A helical minibinder against a RiboL-PSP-HEPN domain protein

The starting design is a helical binder of 68 residues, modelled against a RiboL-PSP-HEPN domain-containing protein from Bacteroidota. Its second, third and fourth helices surround a target helix bearing Phe15, Trp16 and Phe19, and the third also reaches the target's Phe78, Trp105 and Phe170. All structures and effects described here come from computation, and none has been checked by experiment.

Target sequence: MDFTHDKFISDSNEFWKLFSIIQKFPPLHNTIKADFKTLLDLTEFHKNDEAKFKMLCRTCIRNLFSLIEADIYYYNLFDSYQDYDDRHKFFDKFKKTFKQICKTWNREKLQEEYFQTKLNDLKEIKDFRDKLTHPKEIKHIIVPTEDIFNKVKKVFNDYDTFISTIMSNFFFSTQLPL

Starting binder sequence: DIIKEIEEILSEEEEDPKEIFDAAYEIIKKSRTGDKRENRRYIFKVLMILSQPSGKAKEAAAELEKKE

The predicted pose of the binder on its target:
């Protein structure tokens, strides 16, 4: 069943299927985020152990995009932008996904501000992740510095604040949005 | 009061697991306005109320998934 922006749920069958999708999202998101936060803590703890710091920071970079990709996938199960295709390029999906969900929740100003002020840092970290995925030379295995690790933390905090603000923690808290 | 209406639905003993969602969907239909964004947000509000800790709606959805 496909849930799209261009129409309301047309019957009760579509409604219960949407309920099922929404029940699955918080456990997935919260598990990936908890793992990522644990990786951040371990990376900080080992900042003076060069080999461990480098390995853990690279792992943080990979895991950050696992979180964001899962969120993009689920947002497009229940509030899809037009012509969503999972095979589209990451930043094309990212921008369209968050334009759609922010439009639904009257957060267009928040979305514009995030894209203008925070998205370039996310793109920089994405470039690091892409090199790590298909390394062909040693320079593709980035050597994280403390400055890179601090940027990973900032990029995560900015993203997490952004998504939490859109729906007032709708999916990640017990409080009902009113 | 939407919370009270949904709680009344959840208090009923139903043999058909789909009845919870049929009843909740009728409430959604009655509440529609001309504002598409508000209508979509209202659907999400009802879904979250159905997610009450009792788990009755979760069990009903799980039964419906087996039939699919």
């Amino acid at each position: 069943m496909d849930f799209t922006h261009d129409k309301f749920i047309s019957d009760s069958n579509e409604f219960w299927k949407l309920f099922s999708i929404i029940q699955k999202f918080p456990p997935l998101h919260n598990t990936i985020k908890a793992d990522f936060k644990t990786l951040l803590d371990l990376t900080e703890f080992h900042k003076n152990d060069e080999a461990k710091f480098k390995m853990l920071c690279r792992t943080c970079i990979r895991n950050l995009f696992s979180l964001i990709e899962a969120d993009i996938y689920y947002y497009n199960l229940f509030d899809s932008y037009q012509d969503y295709d999972d095979r589209h390029k990451f930043f094309d999906k990212f921008k369209k996904t968050f334009k759609q969900i922010c439009k639904t929740w009257n957060r267009e100003k928040l979305q514009e501000e995030y894209f203008q002020t925070k998205l370039n840092d996310l793109k920089e970290i994405k470039d690091f992740r892409d090199k790590l995925t298909h390394p062909k030379e040693i320079k593709h295995i980035i050597v994280p510095t403390e400055d890179i690790f601090n940027k990973v933390k900032k990029v995560f905090n900015d993203y997490d604040t952004f998504i939490s603000t859109i729906m007032s923690n709708f999916f990640f808290s017990t409080q009902l949005p009113l | 009061d939407i919370i009270k209406e949904i709680e009344e639905i959840l208090s009923e003993e139903e043999e058909d697991p789909k009845e919870i969602f049929d009843a909740a969907y009728e409430i959604i239909k009655k509440s529609r306005t001309g504002d598409k964004r508000e209508n979509r947000r209202y659907i999400f509000k009802v879904l979250m109320i159905l997610s009450q800790p009792s788990g009755k709606a979760k069990e009903a959805a799980a039964e419906l998934e087996k039939k699919e």

Each mutant is made from, and compared with, the reference, which is the best design so far. Mutations are always in the binder.

We begin with Leu64 to Ala, in the fourth helix, where leucine packs against target Trp16. The mutant comes out far behind in the prediction. Alanine still touches Trp16, but the binder's hydrogen bonds to target Ser12 and Gln23 disappear. A methyl group probably covers too little of the indole ring to steady the helix.

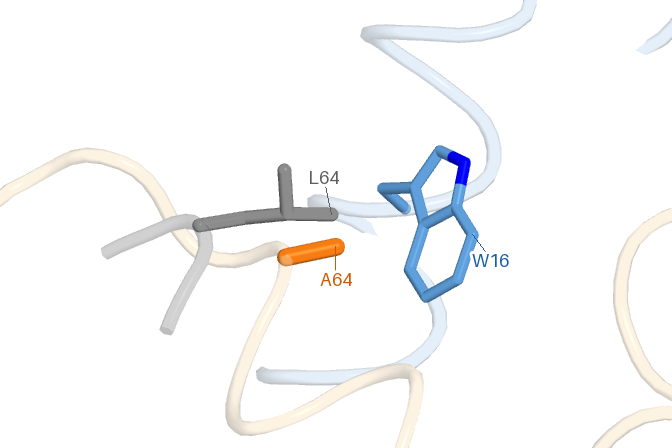
Leu64 to Ala beside target Trp16, with the old side chain gray, the new one orange and target residues blue. Dashes in these pictures mark polar contacts in a single prediction; the discussion ignores those that don't recur across predictions.

Ile43 to Val changes a third-helix residue lying against target Ile9 and Phe15. This is expected to help, and the mutant becomes the reference. Valine keeps Phe15 and trades Ile9 for target Phe8, which binder Arg40 and Phe44 now also touch. Removing one carbon may make room for that ring while keeping the site hydrophobic.

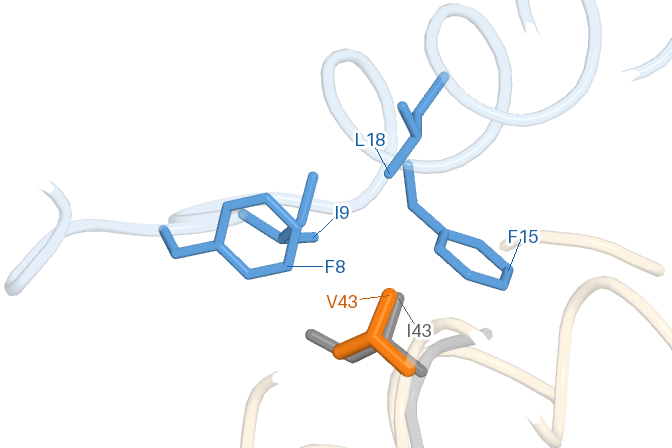
Ile43 to Val with target Phe8, Ile9, Phe15 and Leu18.

Phe21 to Leu replaces a second-helix ring that contacts target Phe15, Trp16 and Phe19. The mutation is expected to hurt badly. Leucine reaches Trp16 and Phe19 but misses Phe15, and binder hydrogen bonds to target Ile9, Ser12 and Asn13 are lost. Spanning this aromatic cluster seems to take a broad, flat side chain.

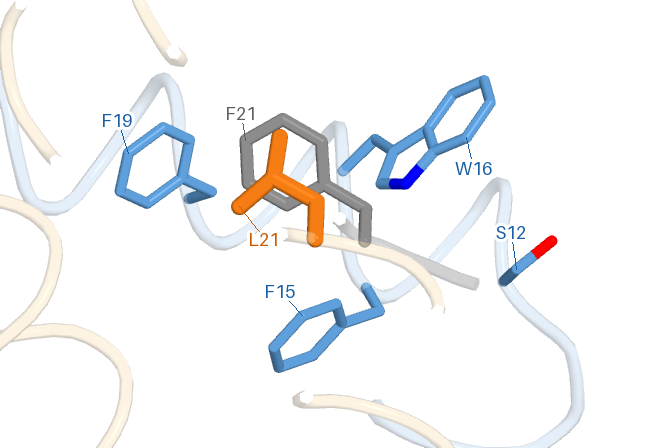
Phe21 to Leu with target Ser12, Phe15, Trp16 and Phe19.

In the third helix, Leu50 to Val alters a residue resting on target Phe15 and Phe19. The prediction puts it far behind, and the binder has no dependable placement from which to read contacts. Valine is shorter and less suited to helices, and either could matter.

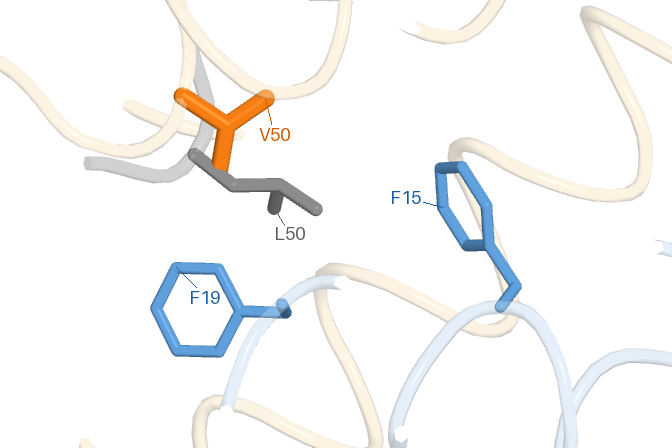
Leu50 to Val with target Phe15 and Phe19.

Leu50 to Arg puts a long, charged side chain against the same rings. It too is expected to hurt greatly, and the binding mode is again uncertain. Burying charge is costly, but since valine also fares poorly, the position probably needs leucine's shape as well as its hydrophobicity.

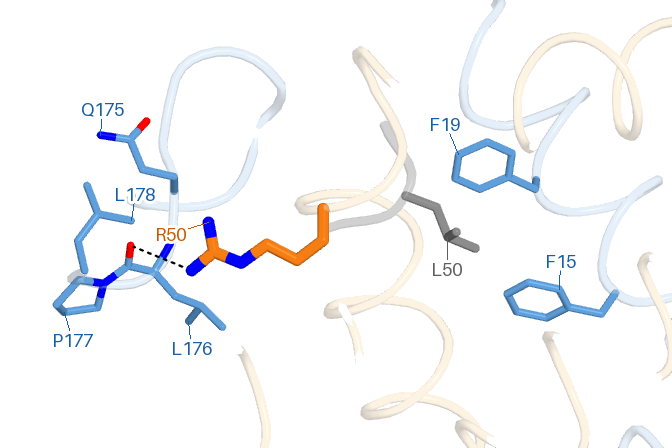
Leu50 to Arg with target Phe15, Phe19 and Gln175 through Leu178.

Phe44 to Leu concerns a third-helix ring set among target Phe8, Phe78, Trp105 and Phe170. This mutant comes out behind. Leucine retains Phe78 and Trp105 and picks up target Phe3, but gives up Phe8 and Phe170. It likely fills this wide aromatic pocket less completely.

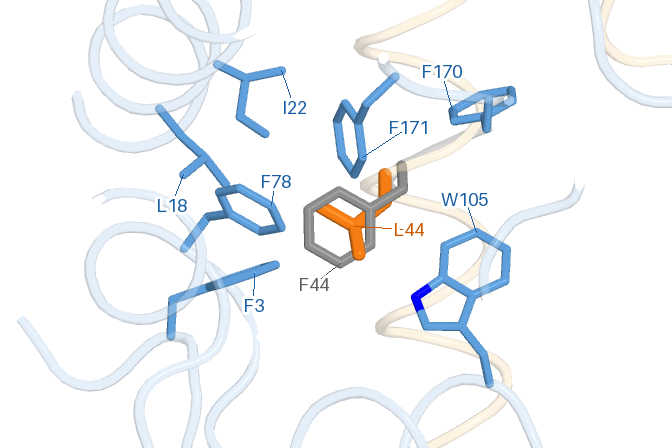
Phe44 to Leu with target Phe3, Phe78, Trp105, Phe170 and their neighbours.

The next mutant combines Phe21 to Val, Phe44 to Leu and Glu68 to Asn. Both phenylalanines sit among target aromatics, while Glu68, at the chain's end, touches target Trp16 and pairs with target Lys17. Together the mutations are expected to hurt severely. Val21 misses target Phe19, Leu44 misses Phe8 and Phe170, and neutral Asn68 makes no lasting contact. Leu44 is unfavorable alone, but the share of each mutation here is unknown.

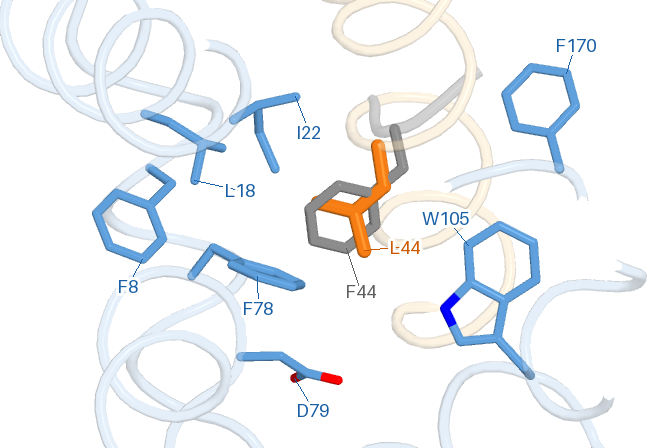
Phe44 to Leu with target Phe8, Phe78, Trp105, Phe170 and nearby residues.

Ile28 to Leu swaps isomers in the second helix, where isoleucine packs on target Phe15. The reference stays ahead in the prediction. Leucine still touches Phe15, so that contact does not explain the result. Binder Arg32 loses its bond to the target Ile9 backbone and Phe44 leaves target Phe8, suggesting that the altered branching shifts nearby packing.

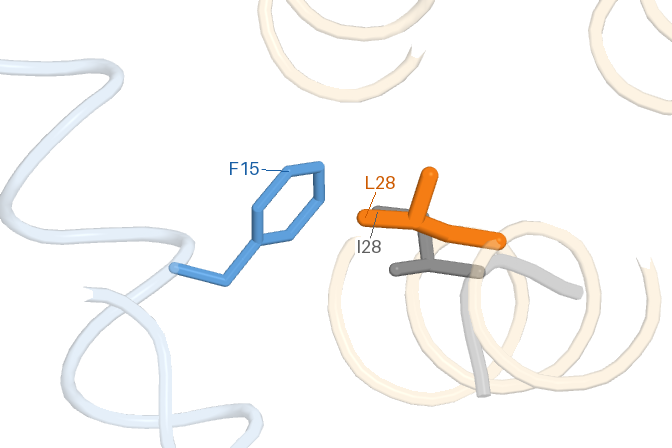
Ile28 to Leu beside target Phe15.

Now take Tyr25 to Gln, Ile28 to Arg and Phe44 to Val together. Tyr25, in the second helix, hydrogen-bonds to the backbone of target residues 9 to 11 and joins Ile28 on target Phe15, while Phe44 occupies its aromatic pocket. The combination falls far behind in the prediction, with no reliable arrangement of the complex. Losing two rings while adding charge beside Phe15 plausibly removes too much nonpolar packing.

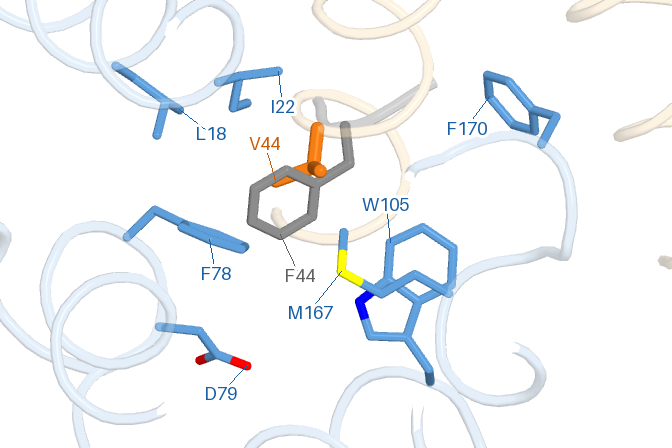
Phe44 to Val with target Phe78, Trp105, Phe170 and surrounding residues.

Lys36 to Gln, Val43 to Thr and Leu47 to Tyr all lie in the third helix. On the target, Lys36 grazes Asp6, Val43 contacts Phe8 and Phe15, and Leu47 contacts Phe15, Leu18 and Phe19. This set is expected to hurt considerably. Gln36 finds no stable partner, Thr43 only brushes target Ile9 and Phe15, and Phe44 loses target Phe8. Tyr47 keeps leucine's partners, adds target Ile22 and bonds to the Phe15 backbone, so extra contacts do not guarantee a better design. Polarity at 43 or crowding at 47 could be responsible.

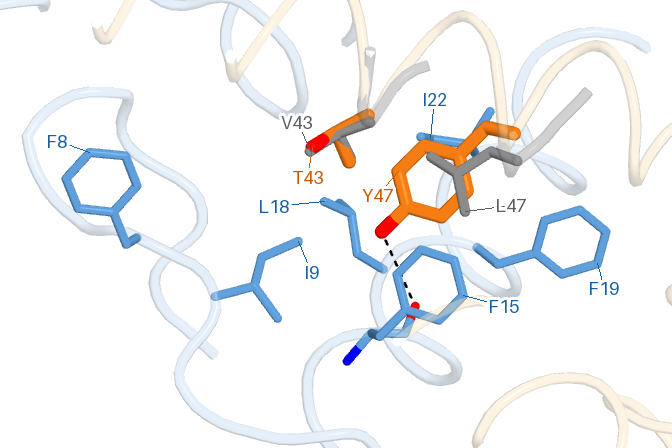
Leu47 to Tyr and Val43 to Thr with target Phe8, Ile9, Phe15, Leu18, Phe19 and Ile22.

Another mutant carries Ile3 to Phe, Arg41 to Lys and Lys58 to Phe, in the first, third and fourth helices. Ile3 touches target Leu176, Arg41 lies on target Thr104 and Trp105 and bonds to the Thr104 backbone, and Lys58 skims target Phe19 and Gln23. The prediction places it well behind. Phe3 of the binder has no consistent contact, Lys41 keeps only Trp105, and Phe58 rests on Gln23. Losing arginine's backbone bond may contribute, though its effect is not isolated.

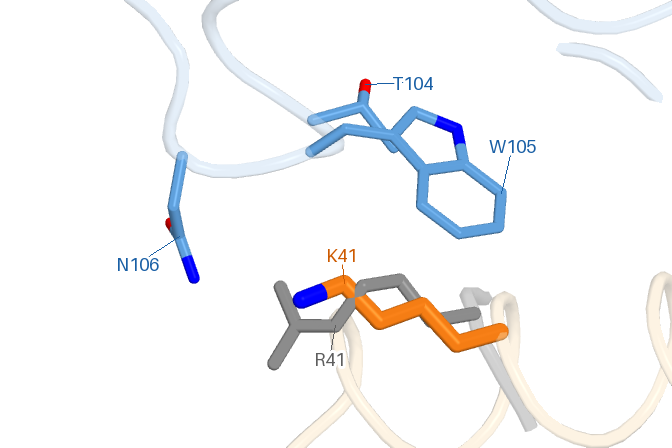
Arg41 to Lys with target Thr104, Trp105 and Asn106.

Consider Arg32 to Met, Ser51 to Leu and Lys58 to Asn. Arg32, in a loop, bonds to the target Ile9 backbone, and Ser51, in the third helix, bonds to target Gln23, which Lys58 lightly touches. A large setback is predicted. Met32 packs on target Phe3, Leu51 on target Phe19 and Gln23, and Asn58 bonds to Gln23. The new packing may not repay the lost hydrogen bonds, which methionine and leucine side chains cannot donate.

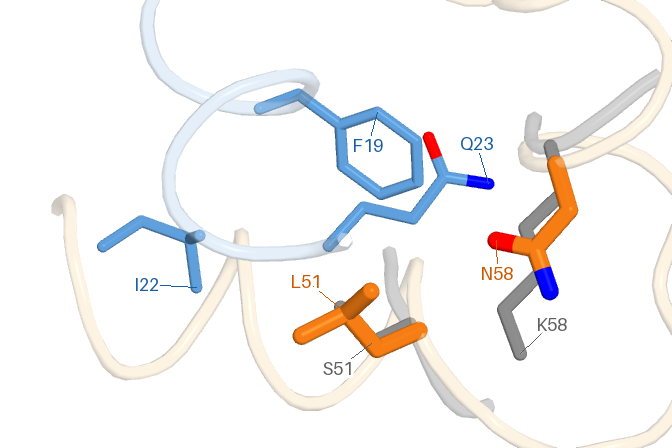
Ser51 to Leu and Lys58 to Asn with target Phe19, Ile22 and Gln23.

Phe21 to Leu and Phe44 to Leu return, joined by Arg37 to Lys. The rings contact their respective aromatic clusters, and Arg37, in the third helix, bonds to the target Lys103 backbone and pairs with target Glu108. This mutant comes out far behind. Lys37 preserves the salt bridge and bonds to target Asn106, while Leu21 again misses target Phe15 and Leu44 misses Phe8 and Phe170. The leucines, each unfavorable alone, are the likely cause.

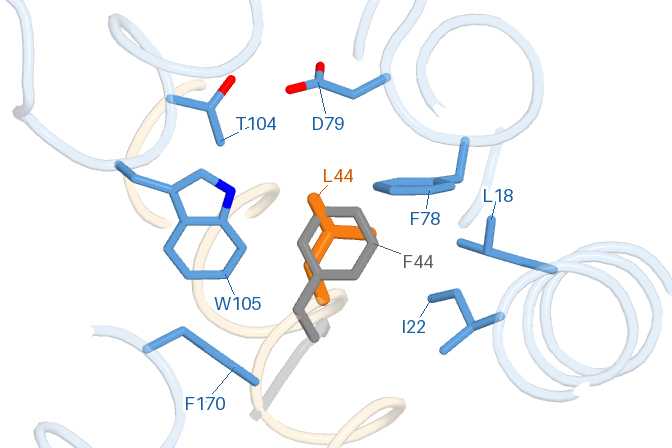
Phe44 to Leu with target Phe78, Asp79, Trp105, Phe170 and adjacent residues.

Ile28 to Asn, Leu47 to Gln and Lys58 to Met form the next set. Ile28 and Leu47 both pack on target Phe15, and Lys58 lies loosely by target Phe19 and Gln23. These mutations are expected to hurt a great deal, and the model cannot place the binder with confidence. Polar amides probably suit the surface around Phe15 poorly, as its ring offers them no good hydrogen-bond partner.

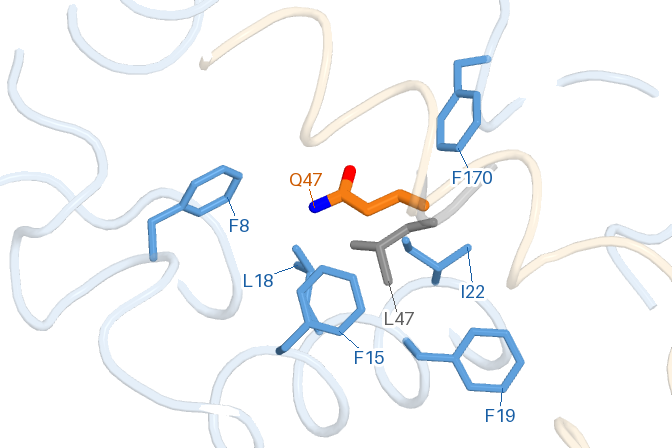
Leu47 to Gln with target Phe8, Phe15, Leu18, Phe19, Ile22 and Phe170.

Arg37 to Lys also appears with Leu47 to Ala and Lys58 to Arg. On the target, Arg37 holds Lys103 and Glu108, Leu47 covers Phe15, Leu18 and Phe19, and Lys58 just reaches Phe19 and Gln23. The mutant comes out ahead in the prediction and becomes the reference. Lys37 keeps arginine's partners and adds a bond to target Asn106, Ala47 touches only Phe15, and Arg58 packs on Phe19 and Gln23. Binder Ser51 exchanges its Gln23 bond for contact with Phe19. A small residue at 47 may let the helices settle closer, but no single mutation can be credited.

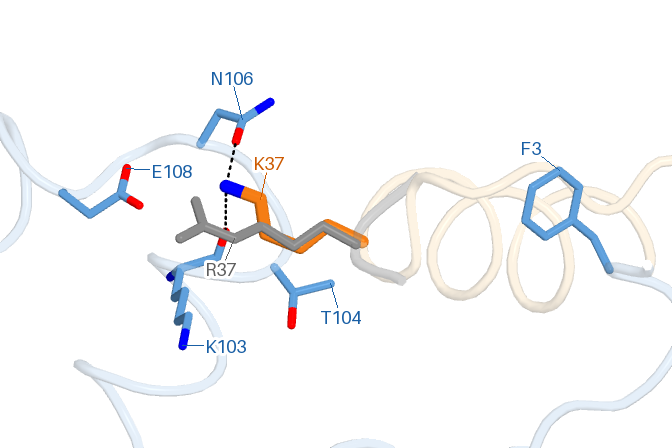
Arg37 to Lys with target Phe3, Lys103, Thr104, Asn106 and Glu108.

This mutant is the best design overall, with a confidently modelled interface. It differs from the start by Arg37 to Lys, Ile43 to Val, Leu47 to Ala and Lys58 to Arg.

Final binder sequence: DIIKEIEEILSEEEEDPKEIFDAAYEIIKKSRTGDKKENRRYVFKVAMILSQPSGKAREAAAELEKKE

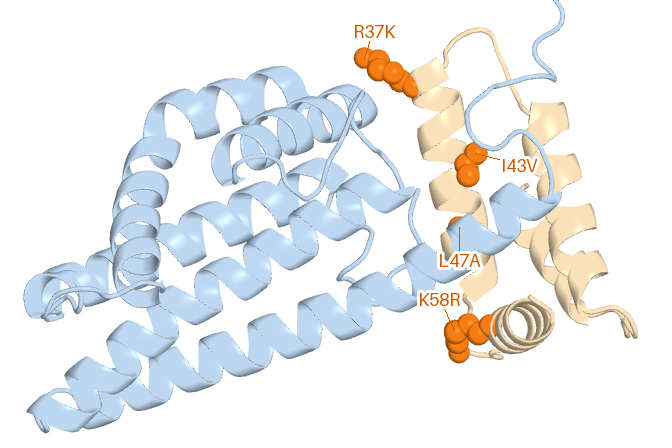
The final complex, with the target pale blue, the binder pale orange and side chains that differ from the start shown as orange spheres.

For this target, the predictions favor a fitted hydrophobic surface around its Phe15, Trp16 and Phe19. In the binder, that means an aromatic ring at 21, isoleucine at 28 and leucines at 50 and 64, with another ring at 44 for the pocket formed by target Phe78, Trp105 and Phe170. Smaller nonpolar residues fit elsewhere: valine at 43 and, on evidence from a combined mutant, alanine at 47.

At the rim, the favored design keeps Tyr25, Arg32 and Arg41 bonded to the target backbone, a positive charge at 37 facing target Glu108, and arginine at 58, although none of these is tested alone. The predictions argue against shrinking the side chains at 21, 44, 50 or 64, and against putting charge or polar groups in place of the nonpolar residues that cover target Phe15.